Biochemist: What is the target, and where does the binder sit?

Structural biologist: It is a WG repeat protein from Sphingobacterium composti, possibly just one domain. The site combines an exposed strand, nearby loops and a short helix. All structures and binding changes here are a model's predictions rather than observations.

Biochemist: The target sequence is: MSEGLFRILDEDGLIGFANMNGKVIVSQRFTQVNSFRDGRAIFCQGCKVGSYLKFHDENARGELLQIIGRLQDTVIIQRKVRYGMINTKGDTVLQPIYDRIDDFKDSIALVYKDGRAFYIDRQGNEVAYDPKKHPNQKPLDPHISKRIKYIDSWESLLKD

The starting 63-residue minibinder is: GKVVLNLEVPGLLSPPSEEQAKRMVEDIIQDIRDDITDPNITVEALSYSVENNKLIVKVERRK

In silico complex, binder last:
């Protein structure tokens, strides 16, 4: 399993991680948390218990959906939950302040936070895209942050 | 007014199979429906696609 750790649930549905010997390494305390990938796992703050296992297969074993909307060129974000990241010891390496955390590629990840979209390194420091260092990433549209809209509920967009 | 919204889910390790994609679409639509309190608003998936390891689902309101 990812990094030799696999998710375990307690009787309330909270998630932690155990190693291959069954020893609990990260206590069950997350309502939703992804499996480990490259030494990191994204967790949700504000998510309900039981919503983390949306679909199941070996490639997407009950992963967080992290839904954003797009209406024409506008990015739509619901401010219901926040995302952070832990390491394999269960230490928080990214505080749960992000509206979305994309996967790391070339050691950087696109994040959405407080009306901005930008790249961060694995320590959460904002970094500039460089096509020479980050060939598997895309240049960030310099105007994307002007096209981010926050909503309280998806219903607000569907009533019109 | 018909509203067509694209919903984007990141973090796909590989392109999903047809069965996996259907389940993902159902889960996404259910998350949206759980957010709806007006009984006159229902949502349906029009289509889906996978681009750059992201699942994109087009949804619309039904009357």
């Amino acid at each position: 399993m990812s990094e030799g750790l696999f998710r375990i649930l307690d009787e309330d549905g909270l998630i932690g991680f155990a190693n291959m010997n069954g020893k609990v390494i990260v206590s069950q305390r997350f309502t939703q948390v992804n499996s480990f990938r490259d030494g990191r796992a994204i967790f949700c703050q504000g998510c309900k218990v039981g919503s983390y296992l949306k679909f199941h297969d070996e490639n997407a074993r009950g992963e967080l959906l992290q839904i954003i909307g797009r209406l024409q060129d506008t990015v739509i974000i619901q401010r219901k939950v926040r995302y952070g990241m832990i390491n394999t010891k269960g230490d928080t390496v990214l505080q749960p302040i992000y509206d979305r955390i994309d996967d790391f590629k070339d050691s950087i990840a696109l994040v959405y936070k407080d009306g901005r979209a930008f790249y961060i390194d694995r320590q959460g420091n904002e970094v500039a895209y460089d096509p020479k260092k980050h060939p598997n990433q895309k240049p960030l549209d310099p105007h994307i942050s002007k096209r981010i809209k926050y909503i309280d509920s998806w219903e607000s967009l569907l009533k019109d | 007014g018909k509203v067509v919204l694209n919903l984007e889910v990141p973090g796909l390790l590989s392109p999903p199979s047809e069965e996996q994609a259907k389940r993902m679409v159902e889960d996404i639509i259910q998350d949206i429906r759980d957010d709806i309190t007006d009984p006159n608003i229902t949502v349906e998936a029009l289509s889906y696609s996978v681009e750059n390891n992201k699942l994109i689902v087009k949804v619309e309101r039904r009357k």

How do they meet?

Structural biologist: The binder's first strand pairs with the target's I68 and R70, while its helix and the following loop lie against the target's W154 and E155.

Biochemist: Take the first trial, L5S/D35E.

Structural biologist: Predicted affinity falls sharply, and no reliable pose emerges. In the binder's first strand, L5 rests on the target's G69, W154 and L157, a nonpolar patch that serine probably covers poorly. Helix residue D35 hydrogen-bonds to the target's Q78 and W154 backbone, and glutamate may overreach.

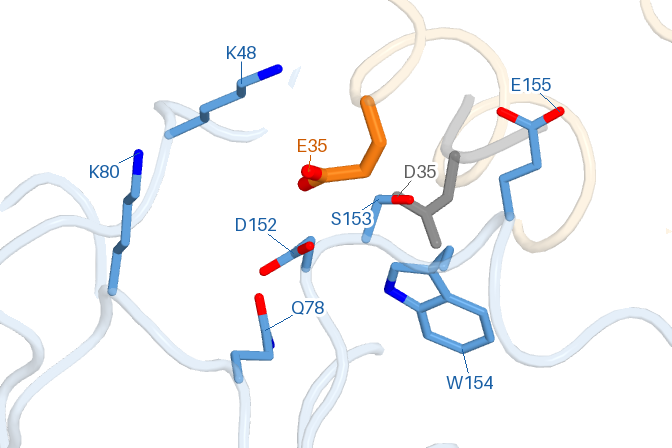
D35E near the target's Q78, K80 and W154, with the old side chain gray, the new one orange and target residues blue. Throughout, dashed lines are the polar contacts of just the one model drawn; the text follows the consensus of the predictions, so the two can differ.

Biochemist: What about E8D/D35K?

Structural biologist: Predicted affinity falls steeply, leaving the placement uncertain. The binder's strand residue E8 forms a salt bridge with the target's R70, which shorter aspartate may struggle to reach. Lysine at 35 reverses a charge near the target's K80.

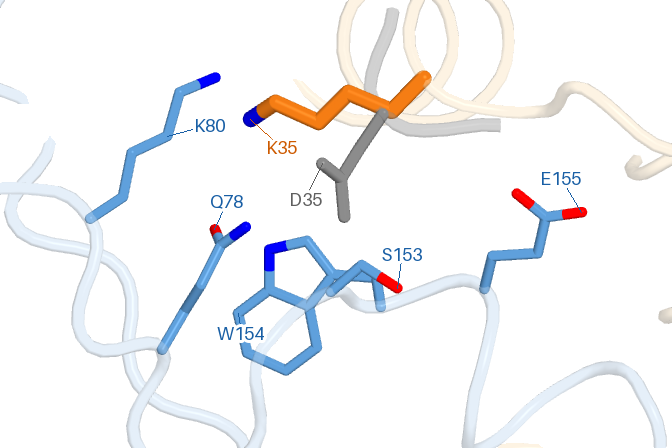
D35K, overlaid on the earlier pose, near the target's Q78 and K80.

Biochemist: And E8V/P10V?

Structural biologist: There is a clear fall in predicted affinity. Valine cannot keep E8's salt bridge, and it also replaces the strand proline touching the target's R100. Without a dependable pose, the new contacts are unknown.

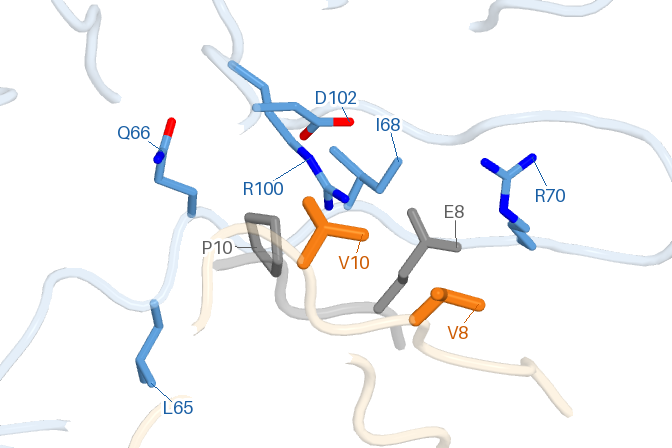
E8V/P10V, overlaid on the earlier pose, near the target's R70 and R100.

Biochemist: How does L5T/N6L fare?

Structural biologist: Predicted affinity falls a long way, with no trustworthy arrangement. Threonine offers the target's W154 less nonpolar surface than leucine. The binder's N6 pairs backbones with the target's R70 and leans against it, and leucine may suit that polar neighbor less.

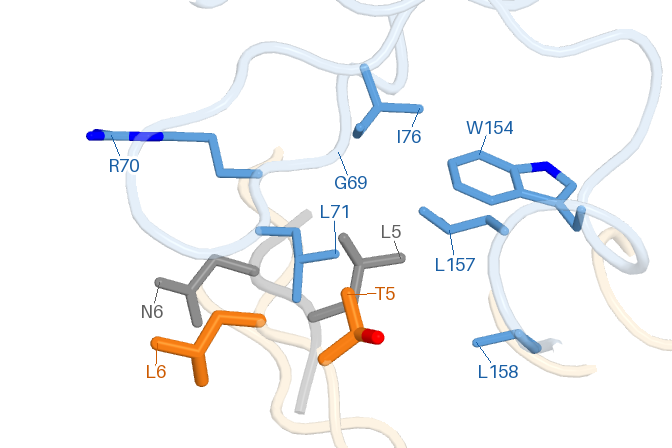
L5T/N6L beside the target's R70, W154 and L157.

Biochemist: What does E8L/I32Y do?

Structural biologist: It brings a large fall in predicted affinity, and the pose is unresolved. Leucine removes the charge facing the target's R70. The binder's helix residue I32 sits against the target's W154, where tyrosine may be too bulky.

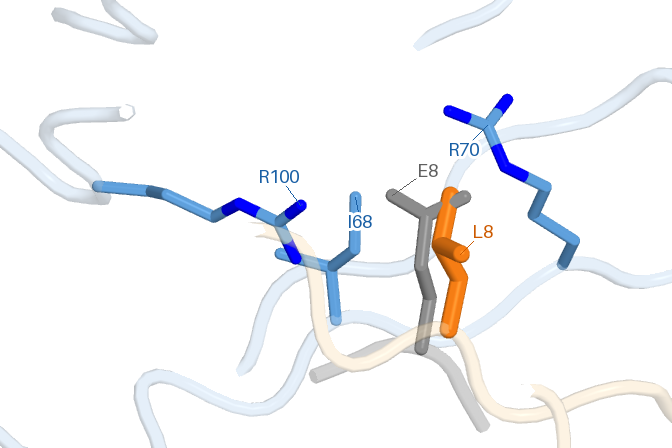
E8L, overlaid on the earlier pose, near the target's R70 and R100.

Biochemist: And L7H/D31E?

Structural biologist: Predicted affinity falls heavily, with no settled pose. The binder's strand residue L7 contacts the target's I67 and W154, likely poor company for polar histidine. On the helix, glutamate keeps D31's charge but could disturb its salt bridge to the target's K54.

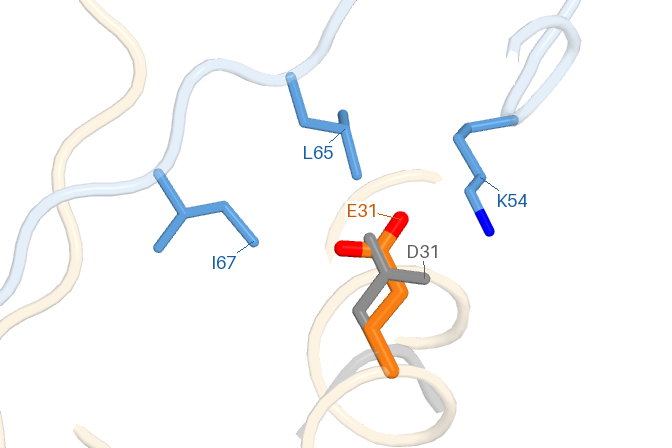
D31E, overlaid on the earlier pose, near the target's K54.

Biochemist: What happens with L7Q/N53Q?

Structural biologist: Predicted affinity falls sharply, and the binder cannot be placed reliably. Its loop residue N53 has no lasting target contact, so I suspect the polar glutamine facing the target's I67 and W154, though neither change is tested alone.

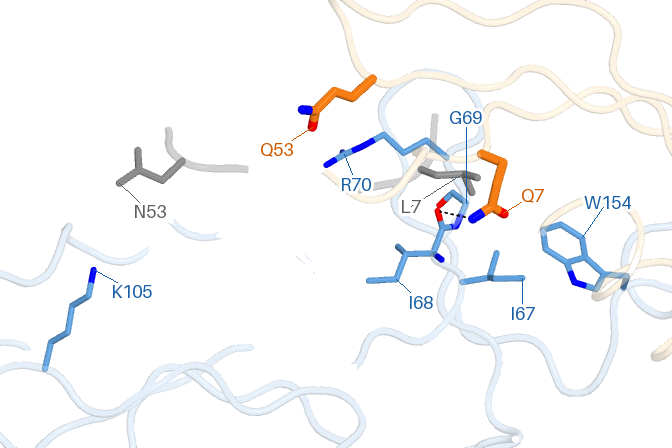
L7Q/N53Q with the target's I67, K105 and W154.

Biochemist: What about D27W/R61I?

Structural biologist: The fall in predicted affinity is large, and the geometry doubtful. Tryptophan replaces a helix acid beside the target's K54. In the binder's third strand, isoleucine cannot make R61's hydrogen bond to the target's L158 backbone. Either could matter.

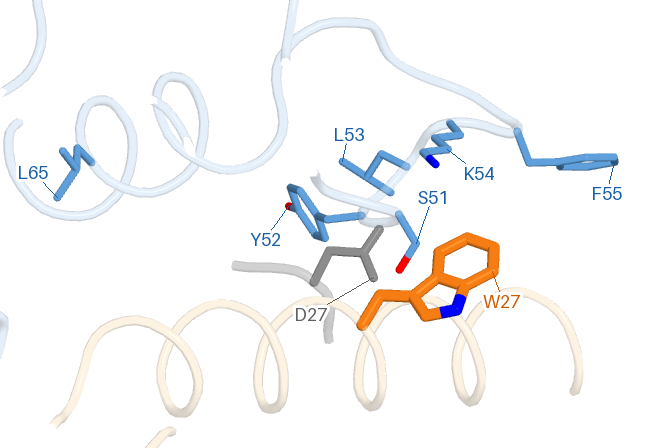
D27W near the target's K54 and F55.

Biochemist: And D27W/D35I?

Structural biologist: Predicted affinity falls far, again without a credible pose. Two helix acids become hydrophobic near the target's lysines, and isoleucine cannot reproduce D35's side-chain hydrogen bonding.

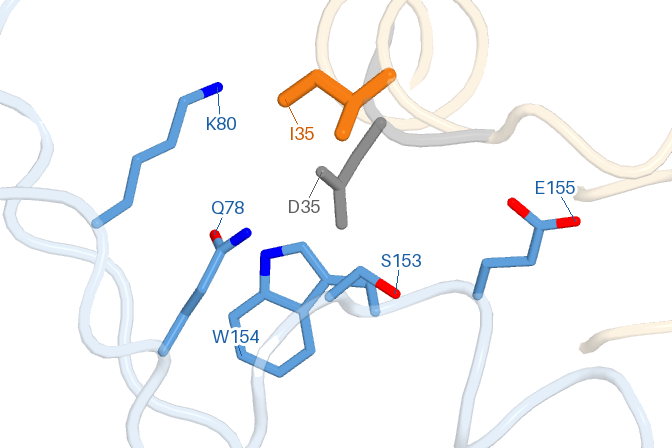
D35I, overlaid on the earlier pose, near the target's Q78 and W154.

Biochemist: How about L5M/D38R?

Structural biologist: Predicted affinity plainly falls, and the placement is unclear. Methionine stays nonpolar but may fit the target's W154 and L157 less snugly. The binder's loop residue D38 lies near the target's like-charged E155, so arginine looks helpful on paper. The old contacts don't settle this result.

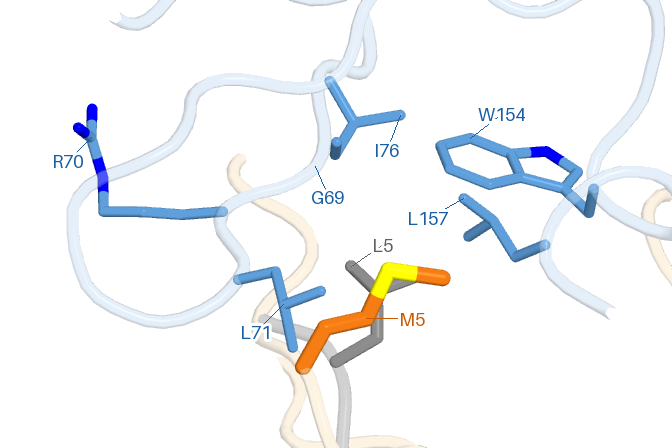
L5M beside the target's W154 and L157.

Biochemist: What does E8V/I36L give?

Structural biologist: A steep fall in predicted affinity, with no convincing pose. The acid facing the target's R70 is gone again, and leucine reshapes the binder's loop contact with the target's E155. The starting sequence remains the working design.

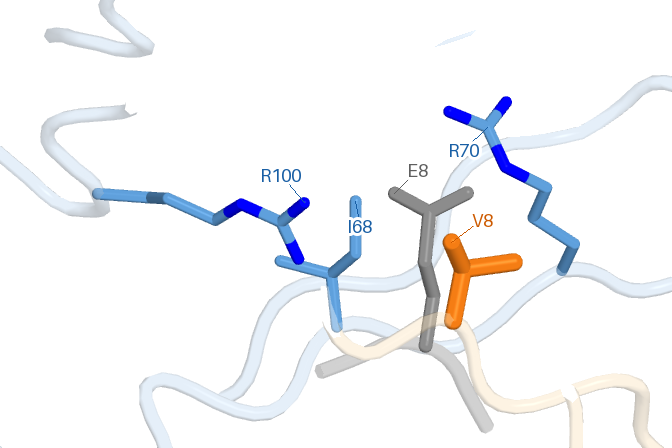
E8V, overlaid on the earlier pose, near the target's I68 and R70.

Biochemist: And P10Q/Q20M?

Structural biologist: Predicted affinity rises sharply, and this becomes the working design. Where proline touched the target's R100, the binder's Q10 pairs backbones with the target's Q66, contacts D102 and hydrogen-bonds to D103. Unlike proline, glutamine has a backbone NH, which may extend the strand pairing. So does valine, but its trial also removed E8's charge.

On the binder's helix, M20 only grazes the target's A60, where Q20 lay against D57. The binder's N6 also stops leaning on the target's R70. Q10 looks the likelier contributor, but it is not isolated.

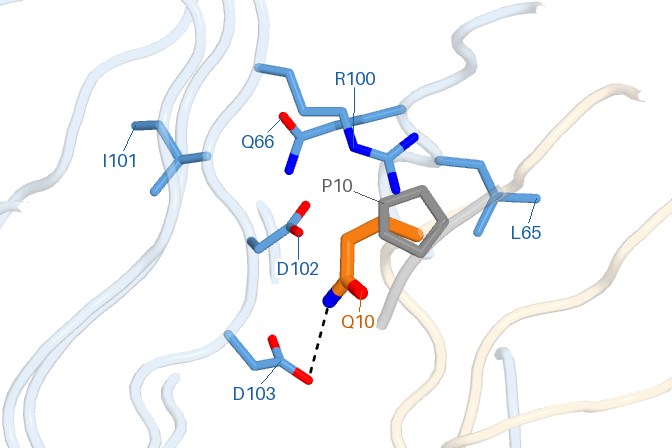
P10Q beside the target's Q66, R100, D102 and D103.

Biochemist: From there, what about L13F/R23E?

Structural biologist: Predicted affinity clearly falls. The binder's loop residue 13 meets the target's R37 and E63 as either leucine or phenylalanine. Helix residue 23, previously without a steady contact, just brushes the target's H56. The binder's D35 gains contact with the target's W154, but the binder's K54 loses a salt bridge to the target's D102, which may contribute.

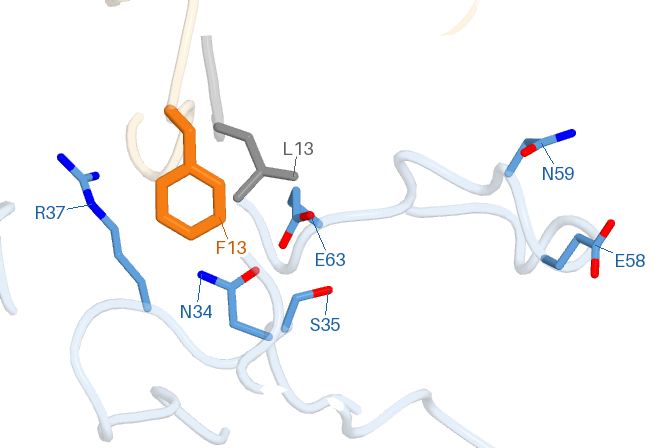
L13F near the target's R37 and E63.

Biochemist: And E8W/D38S?

Structural biologist: Predicted affinity falls a great deal, and the pose shifts. In the working design, E8 forms salt bridges with both the target's R70 and R100. Tryptophan keeps the backbone pairing with the target's I68 and lies against R70, but makes neither bridge, a plausible cost. Serine preserves the backbone bond to the target's E155. The binder's L5, V9 and Q10 lose their packing against the target's L157, I67 and D102, respectively.

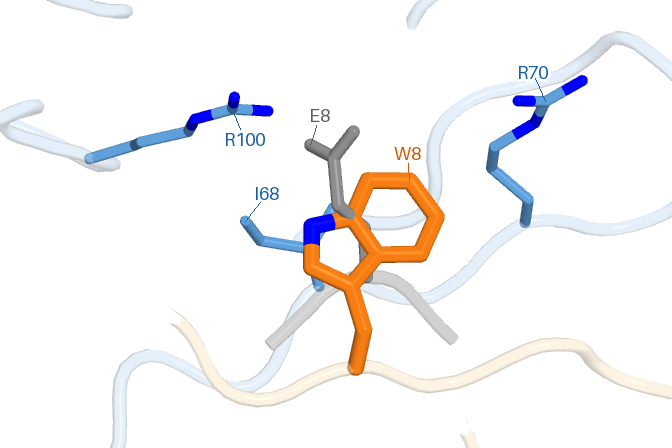
E8W beside the target's I68, R70 and R100.

Biochemist: How does L7Q/E8R fare?

Structural biologist: Predicted affinity falls steeply, and no firm pose remains. Glutamine puts a polar group toward the target's I67 and W154, while the new arginine would probably be repelled by the target's R70 and R100.

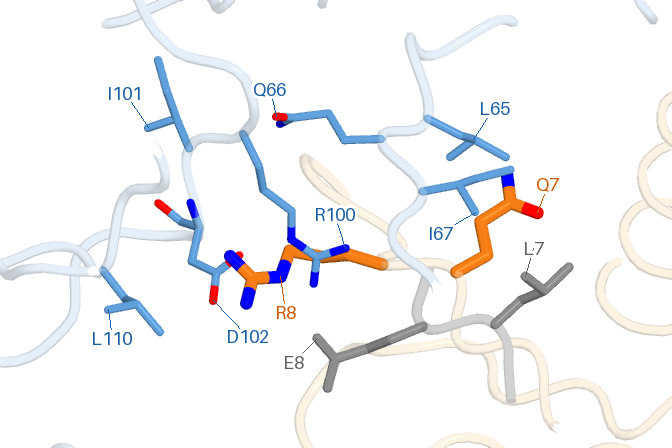
L7Q/E8R, overlaid on the earlier pose, near the target's I67 and R100.

Biochemist: And V9I/R61L?

Structural biologist: Predicted affinity clearly rises, so both changes join the working design. The binder's strand residue I9 keeps valine's contact with the target's L65 but not I67. L61 gives up arginine's hydrogen bond and rests on the target's W154 as well as L158.

The binder's V3, L5 and I41 gain contacts with the target's L157, L71 and L158, respectively, while L5 leaves the target's G69 and D38 loses its bond to the target's E155. A fuller hydrophobic cluster may explain the rise. Isoleucine at 61 fared differently, perhaps through its shape or the accompanying D27W.

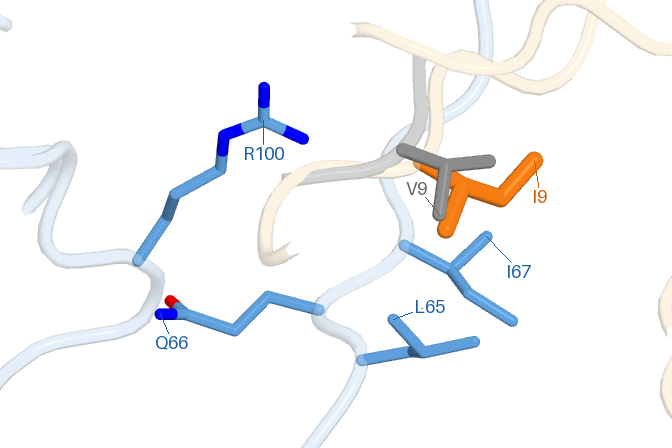
V9I beside the target's L65 and I67.

Biochemist: Which design comes out best overall?

Structural biologist: The one carrying V9I/P10Q/Q20M/R61L, with a confidently modelled interface and predicted affinity far above the start: GKVVLNLEIQGLLSPPSEEMAKRMVEDIIQDIRDDITDPNITVEALSYSVENNKLIVKVELRK

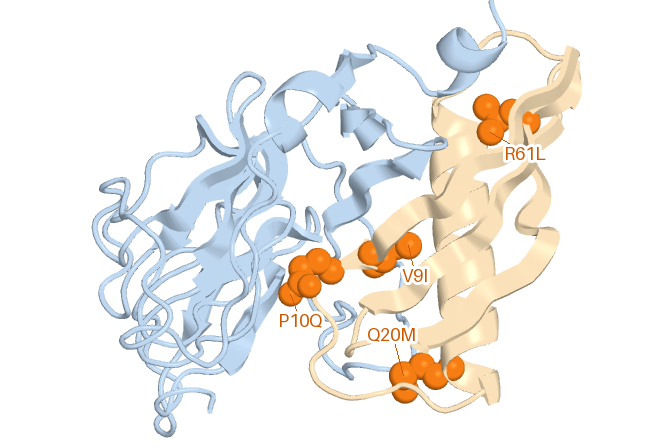
The whole final complex, with the target pale blue, the binder pale orange and the changed side chains as orange spheres.

Biochemist: So what does this target want from a binder?

Structural biologist: The predictions favor a strand whose positions 6, 8 and 10 pair with the target's R70, I68 and Q66. Glutamate suits position 8, facing the target's arginines, and glutamine suits 10, reaching its D103. They also favor aliphatic side chains at binder positions 3, 5, 7, 9, 32, 41 and 61, covering the target's L65, I67, L71, W154, L157 and L158. The binder's D35 and T37 add polar anchors to the target's Q78, K80 and E155.

Since changes always come in pairs, single-position lessons are inferences. Still, the predictions argue against polar residues at 5 or 7, replacing E8 or D35, and tryptophan at 27.